# A minibinder against a Thermobacillus NIPSNAP protein

The starting design is a helical minibinder of 93 residues that lays its second and third helices against a NIPSNAP domain-containing protein from Thermobacillus. All structures and binding outcomes here are computed predictions, untested by experiment.

Target sequence: MFICFAEYRIAEENRERYLELMARLRPSYPMVYLYEGTDQPGLFVEVWEAGTREEAERLRAMRLAPDSPWNPVNRLASGTVRMWMFHSV

Starting design: SGREAIEEIARFFEETKQPEKFYNIAMGLIDMLLSTGGRISRPRRERYREALKQAAGMSDEEVDEFFRALASLSPEDLEELKRVLDRMAAAAQ

Structure prediction before any mutation:
Amino acid sequence: MFICFAEYRIAEENRERYLELMARLRPSYPMVYLYEGTDQPGLFVEVWEAGTREEAERLRAMRLAPDSPWNPVNRLASGTVRMWMFHSV
Amino acid sequence: SGREAIEEIARFFEETKQPEKFYNIAMGLIDMLLSTGGRISRPRRERYREALKQAAGMSDEEVDEFFRALASLSPEDLEELKRVLDRMAAAAQ
Repeated sequence: MFICFAEYRIAEENRERYLELMARLRPSYPMVYLYEGTDQPGLFVEVWEAGTREEAERLRAMRLAPDSPWNPVNRLASGTVRMWMFHSV
Repeated sequence: SGREAIEEIARFFEETKQPEKFYNIAMGLIDMLLSTGGRISRPRRERYREALKQAAGMSDEEVDEFFRALASLSPEDLEELKRVLDRMAAAAQ
């Protein structure tokens, strides 16, 4: 089991726009889980689940591609969105 | 038969007006089935069901048929299905 992990901040003035965008995107991506920091308002985490390394790599490449449907999310985030890959132990 | 189930799933890809969304959802599900030995929790299954309905435009009945076809596939057939869907997605570009 693998995950791709992205962490970023969304400024308060962009929060509503961000959540609306995620509500439109997430139904097409059932492998994505979204979290906000319980003690860190505005800090968001995307967890993308995959069964294999190959699928995790595909998802990361798609999420970060120049033509990704997720690019509007990147534009709302503070800084550059990066993704790290982890496996279960 | 496994061939018949693969052909049934391929027809869903051919018939959908959202082939890219169908491909992404189906590949994720097949990958999960292969890695778990065919066991997917009910909450996760429901997420994939809802995605097929909302993003790929499938009815409840079509999703039931899709899951039934997938459940009939051996690991070897699931790998072949991935190859079939990859070829169909490449041809659709």

On binder helix 2, K21, N24 and I25 rest against target S28, Y29 and P30, respectively, and N24 hydrogen-bonds to target R58. Further along, binder D31 and S35 meet the target loop around G51, while binder M32 touches target M1.

On helix 3, binder R44 forms a salt bridge with target E49. Binder R47, Y48 and A51 gather around target P30, and binder A55 lies against target S28. Each trial changes the incumbent, meaning the best design so far.

## Trial 1: A51→S

Serine at this helix 3 position is predicted to be neutral. It keeps alanine's contact with target P30, and its hydroxyl adds a hydrogen bond to the backbone of target P27. Binder N24 also gains one to the backbone of target S28. Polar groups must shed water to pair up, which may cancel the gain. The starting design remains the incumbent.

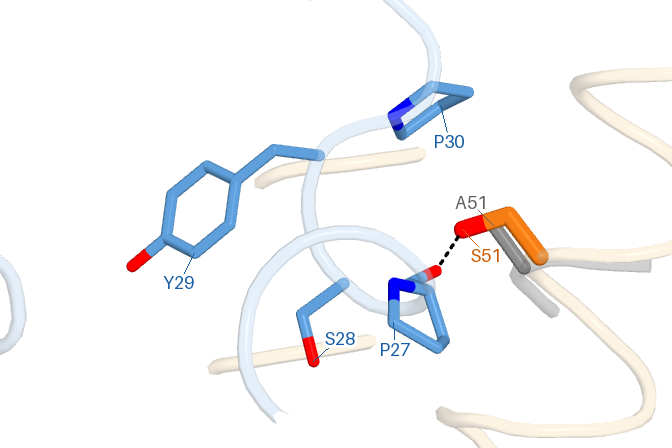
A51→S beside target P27, S28, Y29 and P30, with the old side chain gray, the new one orange and target residues blue. Here and below, any dashes link polar atoms that lie close in one sampled model; the text counts only contacts that most of the models share.

## Trial 2: N24→D

This change in helix 2 is expected to hurt. Asparagine lies against target Y29 and hydrogen-bonds to target R58, whereas aspartate forms a salt bridge with R58 and gives up Y29. Elsewhere, binder I25 loses target P30, and binder D31 loses target G51 while approaching the like charge of target E55. One new ion pair apparently cannot repay these losses, and N24 stays.

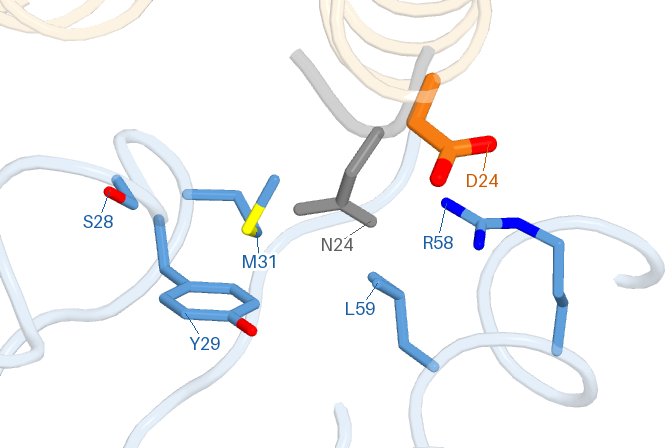
N24→D with target S28, Y29, M31, R58 and L59.

## Trial 3: L34→I

The isoleucine variant is a better predicted binder. Neither side chain makes a steady target contact from this helix 2 position, so the contacts do not explain the improvement. The design with I34 becomes the incumbent.

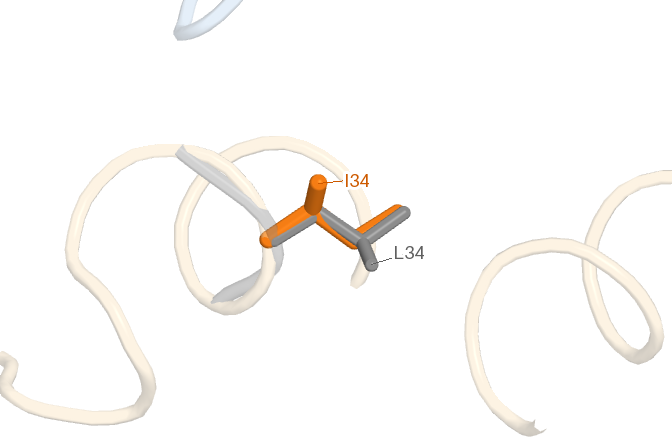
L34→I, with no target residue near enough to be drawn.

## Trial 4: A51→I

Isoleucine here is predicted to be strongly deleterious. Alanine fits against target P30 with only a methyl group, and with isoleucine the binder can no longer be placed reliably on the target. The branched side chain probably needs more room than helix 3 has at this point.

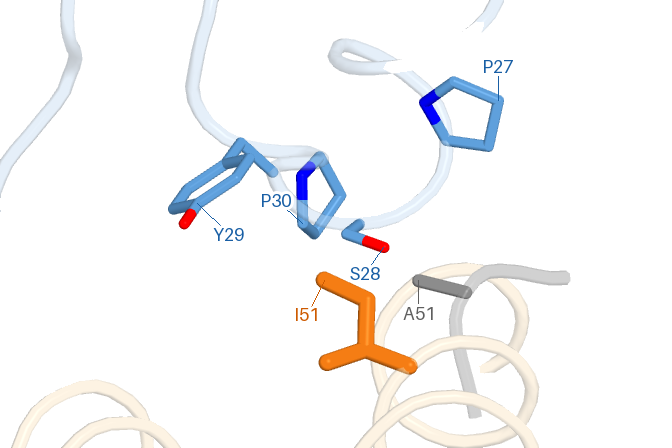
A51→I next to target P27, S28, Y29 and P30.

## Trial 5: A55→Y

With tyrosine at this helix 3 site, the design is predicted to bind much more weakly. Alanine touches target S28, and the ring reaches both S28 and P27. Binder S35 gains a hydrogen bond to the backbone of target G51, but binder R47 loses its bond to target Y33. The added bulk may shift the helix, enlarging one contact at the expense of a more valuable one.

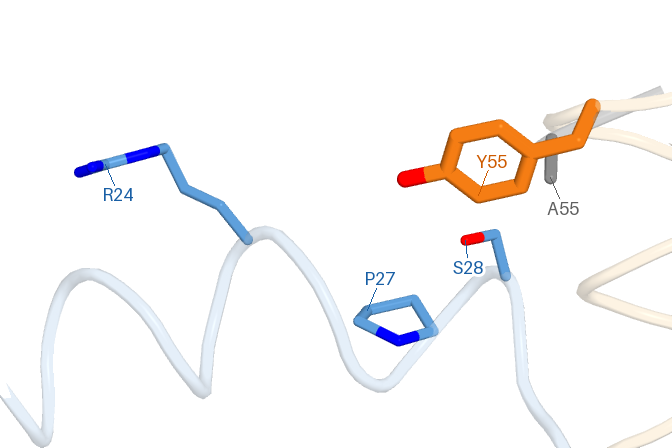
A55→Y with target R24, P27 and S28.

## Trial 6: E20→R

Reversing this charge on helix 2 is expected to make little difference. Neither glutamate nor arginine holds a steady contact with the target, so the charge presumably has no close partner there. The incumbent keeps E20.

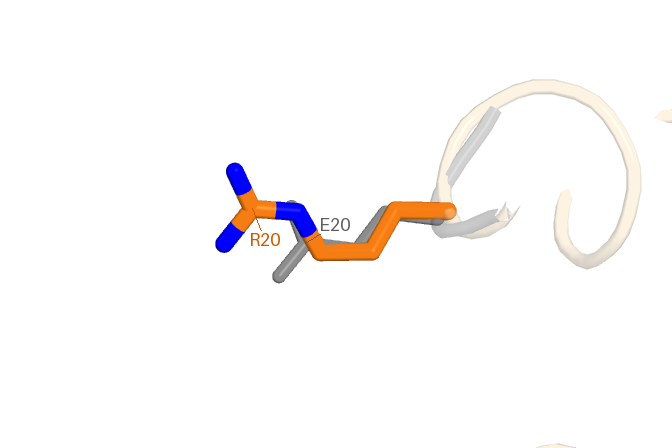
E20→R, with no target residue within drawing range.

## Trial 7: R47→I

This change gives a far poorer predicted binder. From helix 3, arginine hydrogen-bonds to the backbone of target P30 and V32 and to target Y33, and it also lies against P30 and Y33. Isoleucine's side chain can make none of those bonds, which may be why the variant finds no convincing bound arrangement.

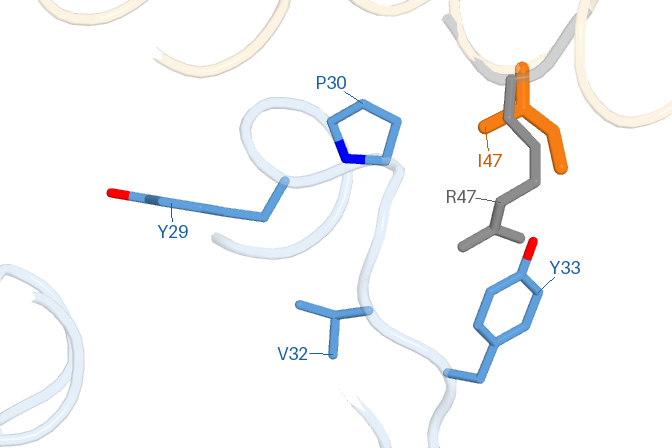
R47→I beside target Y29, P30, V32 and Y33.

## Trial 8: M32→V

Valine at this helix 2 position is predicted to be deleterious. In the incumbent, methionine reaches target M1 and A50, while valine has no lasting target contact. The shorter side chain seems unable to span the gap, and a new hydrogen bond from binder N24 to the backbone of target S28 does not compensate.

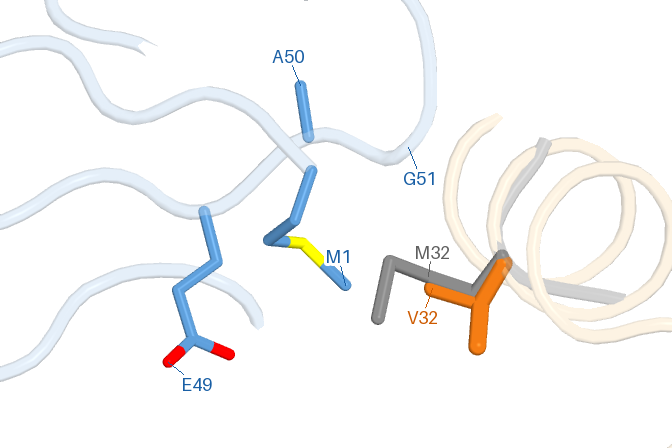
M32→V with target M1, E49, A50 and G51.

## Trial 9: Y48→K

Lysine in place of this helix 3 tyrosine is expected to hurt badly. The tyrosine rests on target P30, and aromatic rings are generally good partners for proline. With lysine, no dependable complex emerges, plausibly because a flexible, charged chain cannot replace that flat surface.

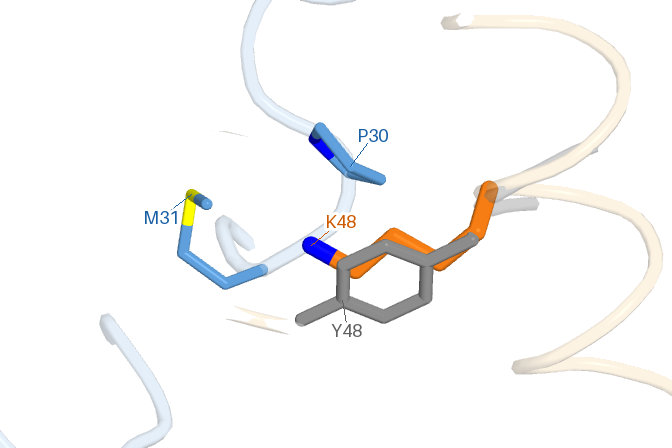
Y48→K laid onto the earlier design's pose, with target P30 and M31.

## Trial 10: D31→E

The glutamate variant is predicted to bind far more weakly. On helix 2, aspartate hydrogen-bonds to the backbone of target G51 and T52 and to the T52 side chain, touching both residues and target E55. Glutamate keeps the side-chain bond and the E55 contact but loses the backbone bonds, and its charge sits near that of E55. Binder M32 also loses target A50, although binder S35 gains a bond to the G51 backbone. The longer acid probably combines poorer fit with repulsion.

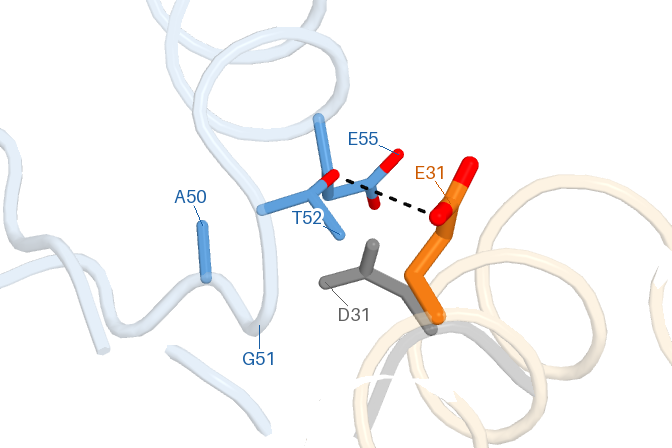
D31→E against target A50, G51, T52 and E55.

## Trial 11: R47→M

Methionine here makes a much poorer predicted binder. It preserves arginine's packing against target P30 and Y33 and removes a positive charge near target R26, but all the hydrogen bonds of the arginine disappear. This suggests that those bonds are worth considerably more than the nearby like charge costs.

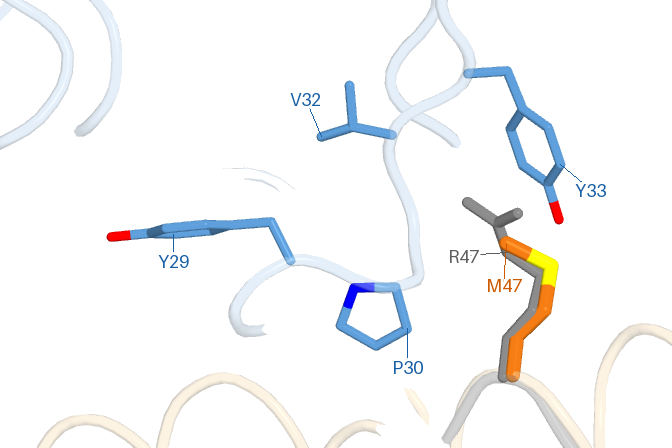
R47→M with target Y29, P30, V32 and Y33.

## Trial 12: A51→L

This change is expected to hurt severely. Alanine's contact with target P30 gives way to a model with no reliable binding position. Leucine suits helices and branches further from the backbone than isoleucine does, so size looks like the problem they share.

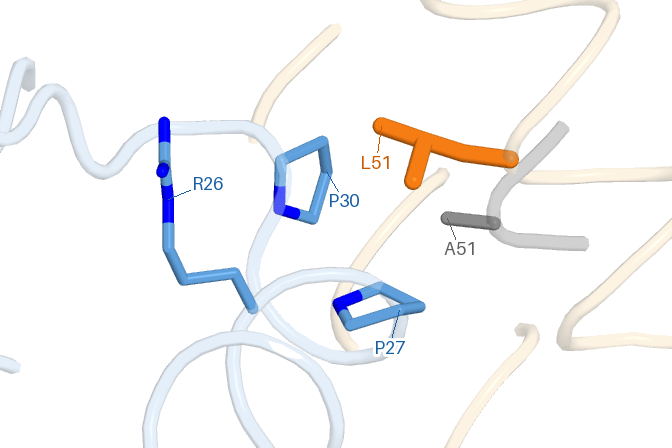
A51→L near target R26, P27 and P30.

## Trial 13: A51→R

Arginine at the same site is predicted to be highly deleterious. Where alanine sits against target P30, arginine leaves the binder's placement uncertain. Repulsion from target R26 could contribute, but bulk would explain the uncharged replacements as well.

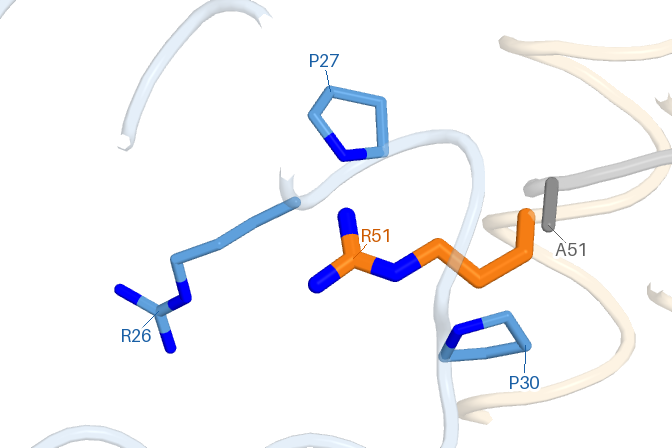
A51→R near target R26, P27 and P30.

## Trial 14: Q54→L

The leucine variant is predicted to bind about as well as the incumbent. Glutamine on helix 3 only grazes target P27, and leucine makes no persistent contact. There seems to be little at stake at this edge of the interface, and Q54 stays.

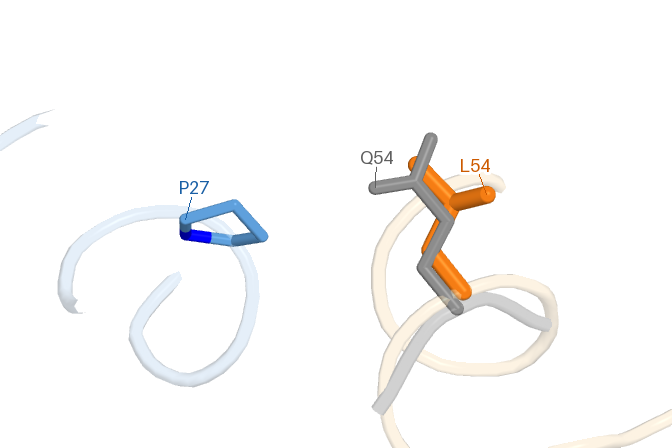
Q54→L beside target P27.

## Trial 15: R47→V

With valine at position 47, predicted binding is much weaker. Of arginine's contacts, only the packing against target P30 survives, and binder M32 also loses target A50. As with isoleucine and methionine, the missing hydrogen bonds are the likely common cause.

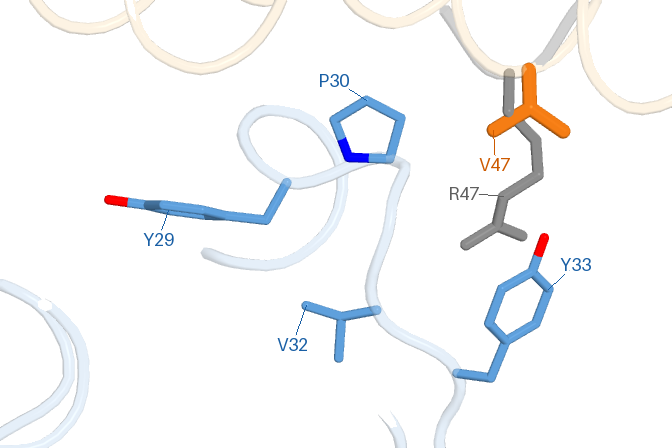
R47→V with target Y29, P30, V32 and Y33.

## Trial 16: A51→M

Methionine yields a far poorer predicted binder. Alanine rests on target P30, but this variant has no trustworthy docked position. Even a flexible, unbranched chain appears too large for the space.

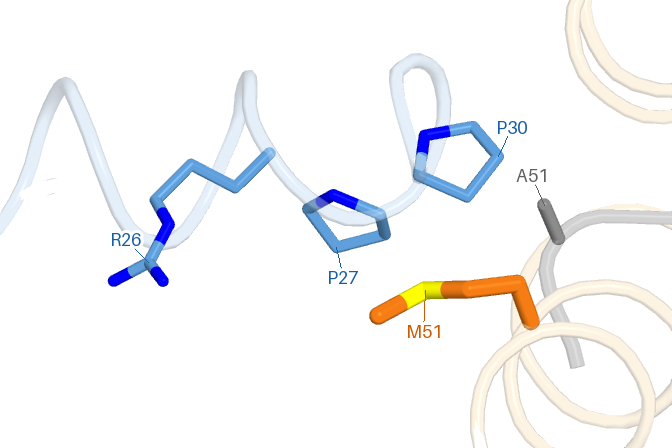
A51→M beside target R26, P27 and P30.

## Trial 17: D31→S

The serine variant is predicted to bind much more tightly. Serine gives up aspartate's contacts with target T52 but keeps the hydrogen bond to the backbone of target G51 and still touches G51 and E55. The backbone of binder G28 now hydrogen-bonds to target E55, and binder I34 settles against target T52.

A small, neutral side chain plausibly lets helix 2 sit more comfortably beside the acidic E55, a reading that also fits the result with glutamate. S31 joins I34 in the new incumbent.

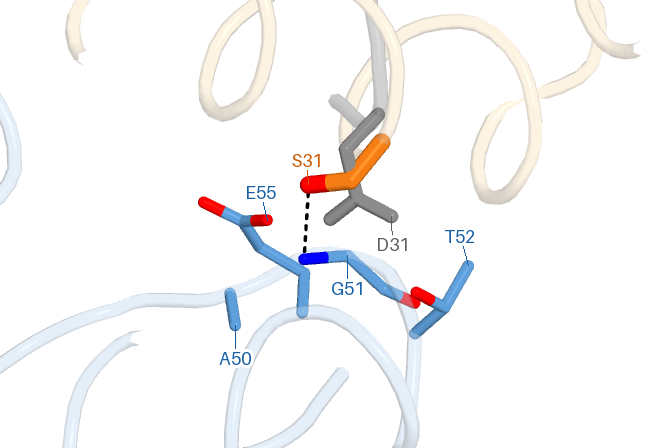
D31→S against target A50, G51, T52 and E55.

## Trial 18: A51→S

On the incumbent carrying S31 and I34, this change is again predicted to be neutral. Serine retains the contact with target P30 and adds a hydrogen bond to the backbone of target P27. The same result in two backgrounds suggests that smallness matters more here than an extra bond. A51 is retained.

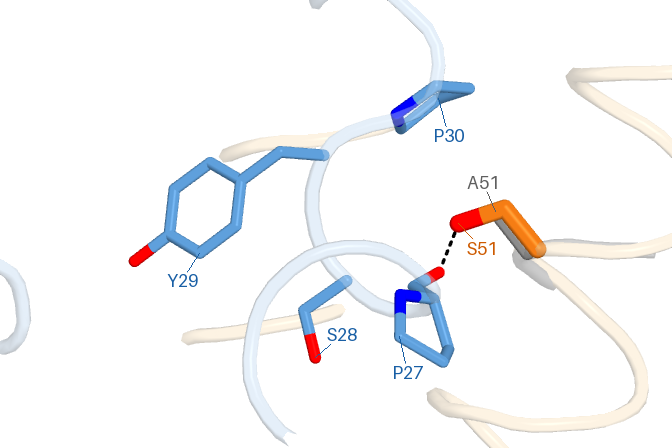
A51→S with target P27, S28, Y29 and P30.

## Trial 19: E79→K

This charge reversal on helix 5 is expected neither to help nor to hurt. Neither side chain engages the target steadily, which probably accounts for the indifference. The incumbent is unchanged.

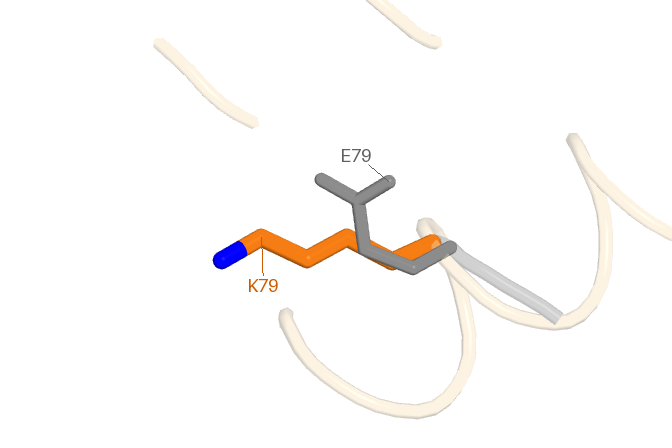
E79→K, with no target residue close enough to show.

## The final design

The best design comes from trial 17 and carries L34→I and D31→S. It is a far better predicted binder than the starting design, and its interface is modelled with confidence.

Final sequence: SGREAIEEIARFFEETKQPEKFYNIAMGLISMLISTGGRISRPRRERYREALKQAAGMSDEEVDEFFRALASLSPEDLEELKRVLDRMAAAAQ

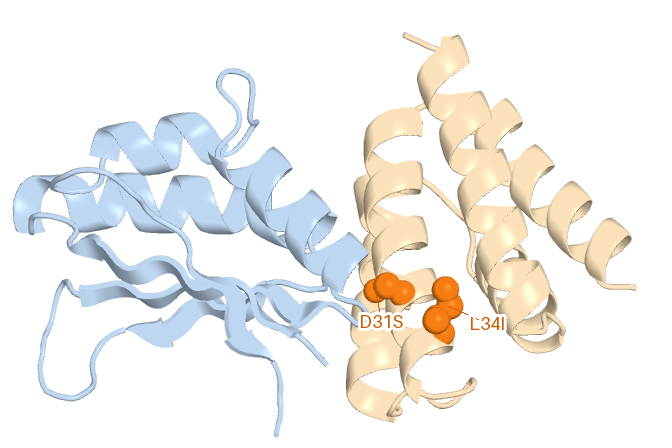
The final complex, with the target pale blue, the binder pale orange and the changed side chains, I34 and S31, as orange spheres.

## What this target wants from a binder

The predictions favor a close fit around target P30, supplied by binder I25, R47, Y48 and A51. At position 47 they favor arginine, with its hydrogen bonds to the target backbone and Y33, over every hydrophobic replacement tried. They also favor tyrosine over lysine at 48, alanine or serine at 51, and alanine over tyrosine at 55.

Along helix 2, they favor a small, neutral hydrogen-bonding residue at 31, facing target G51 and E55. They prefer methionine's reach at 32, isoleucine at 34 beside target T52, and asparagine at 24 against target Y29 and R58. In the final model, binder Y23 and M27 also lean on target R58, and binder R44 and K82 form salt bridges with target E49 and E54, respectively, although no trial tests these positions.

The predictions argue against bulk at binder positions 51 and 55, acids at 24 and 31, a short side chain at 32, and loss of the hydrogen bonds at 47. The changes tried at 20, 54 and 79, which have little or no target contact, offer no predicted gain.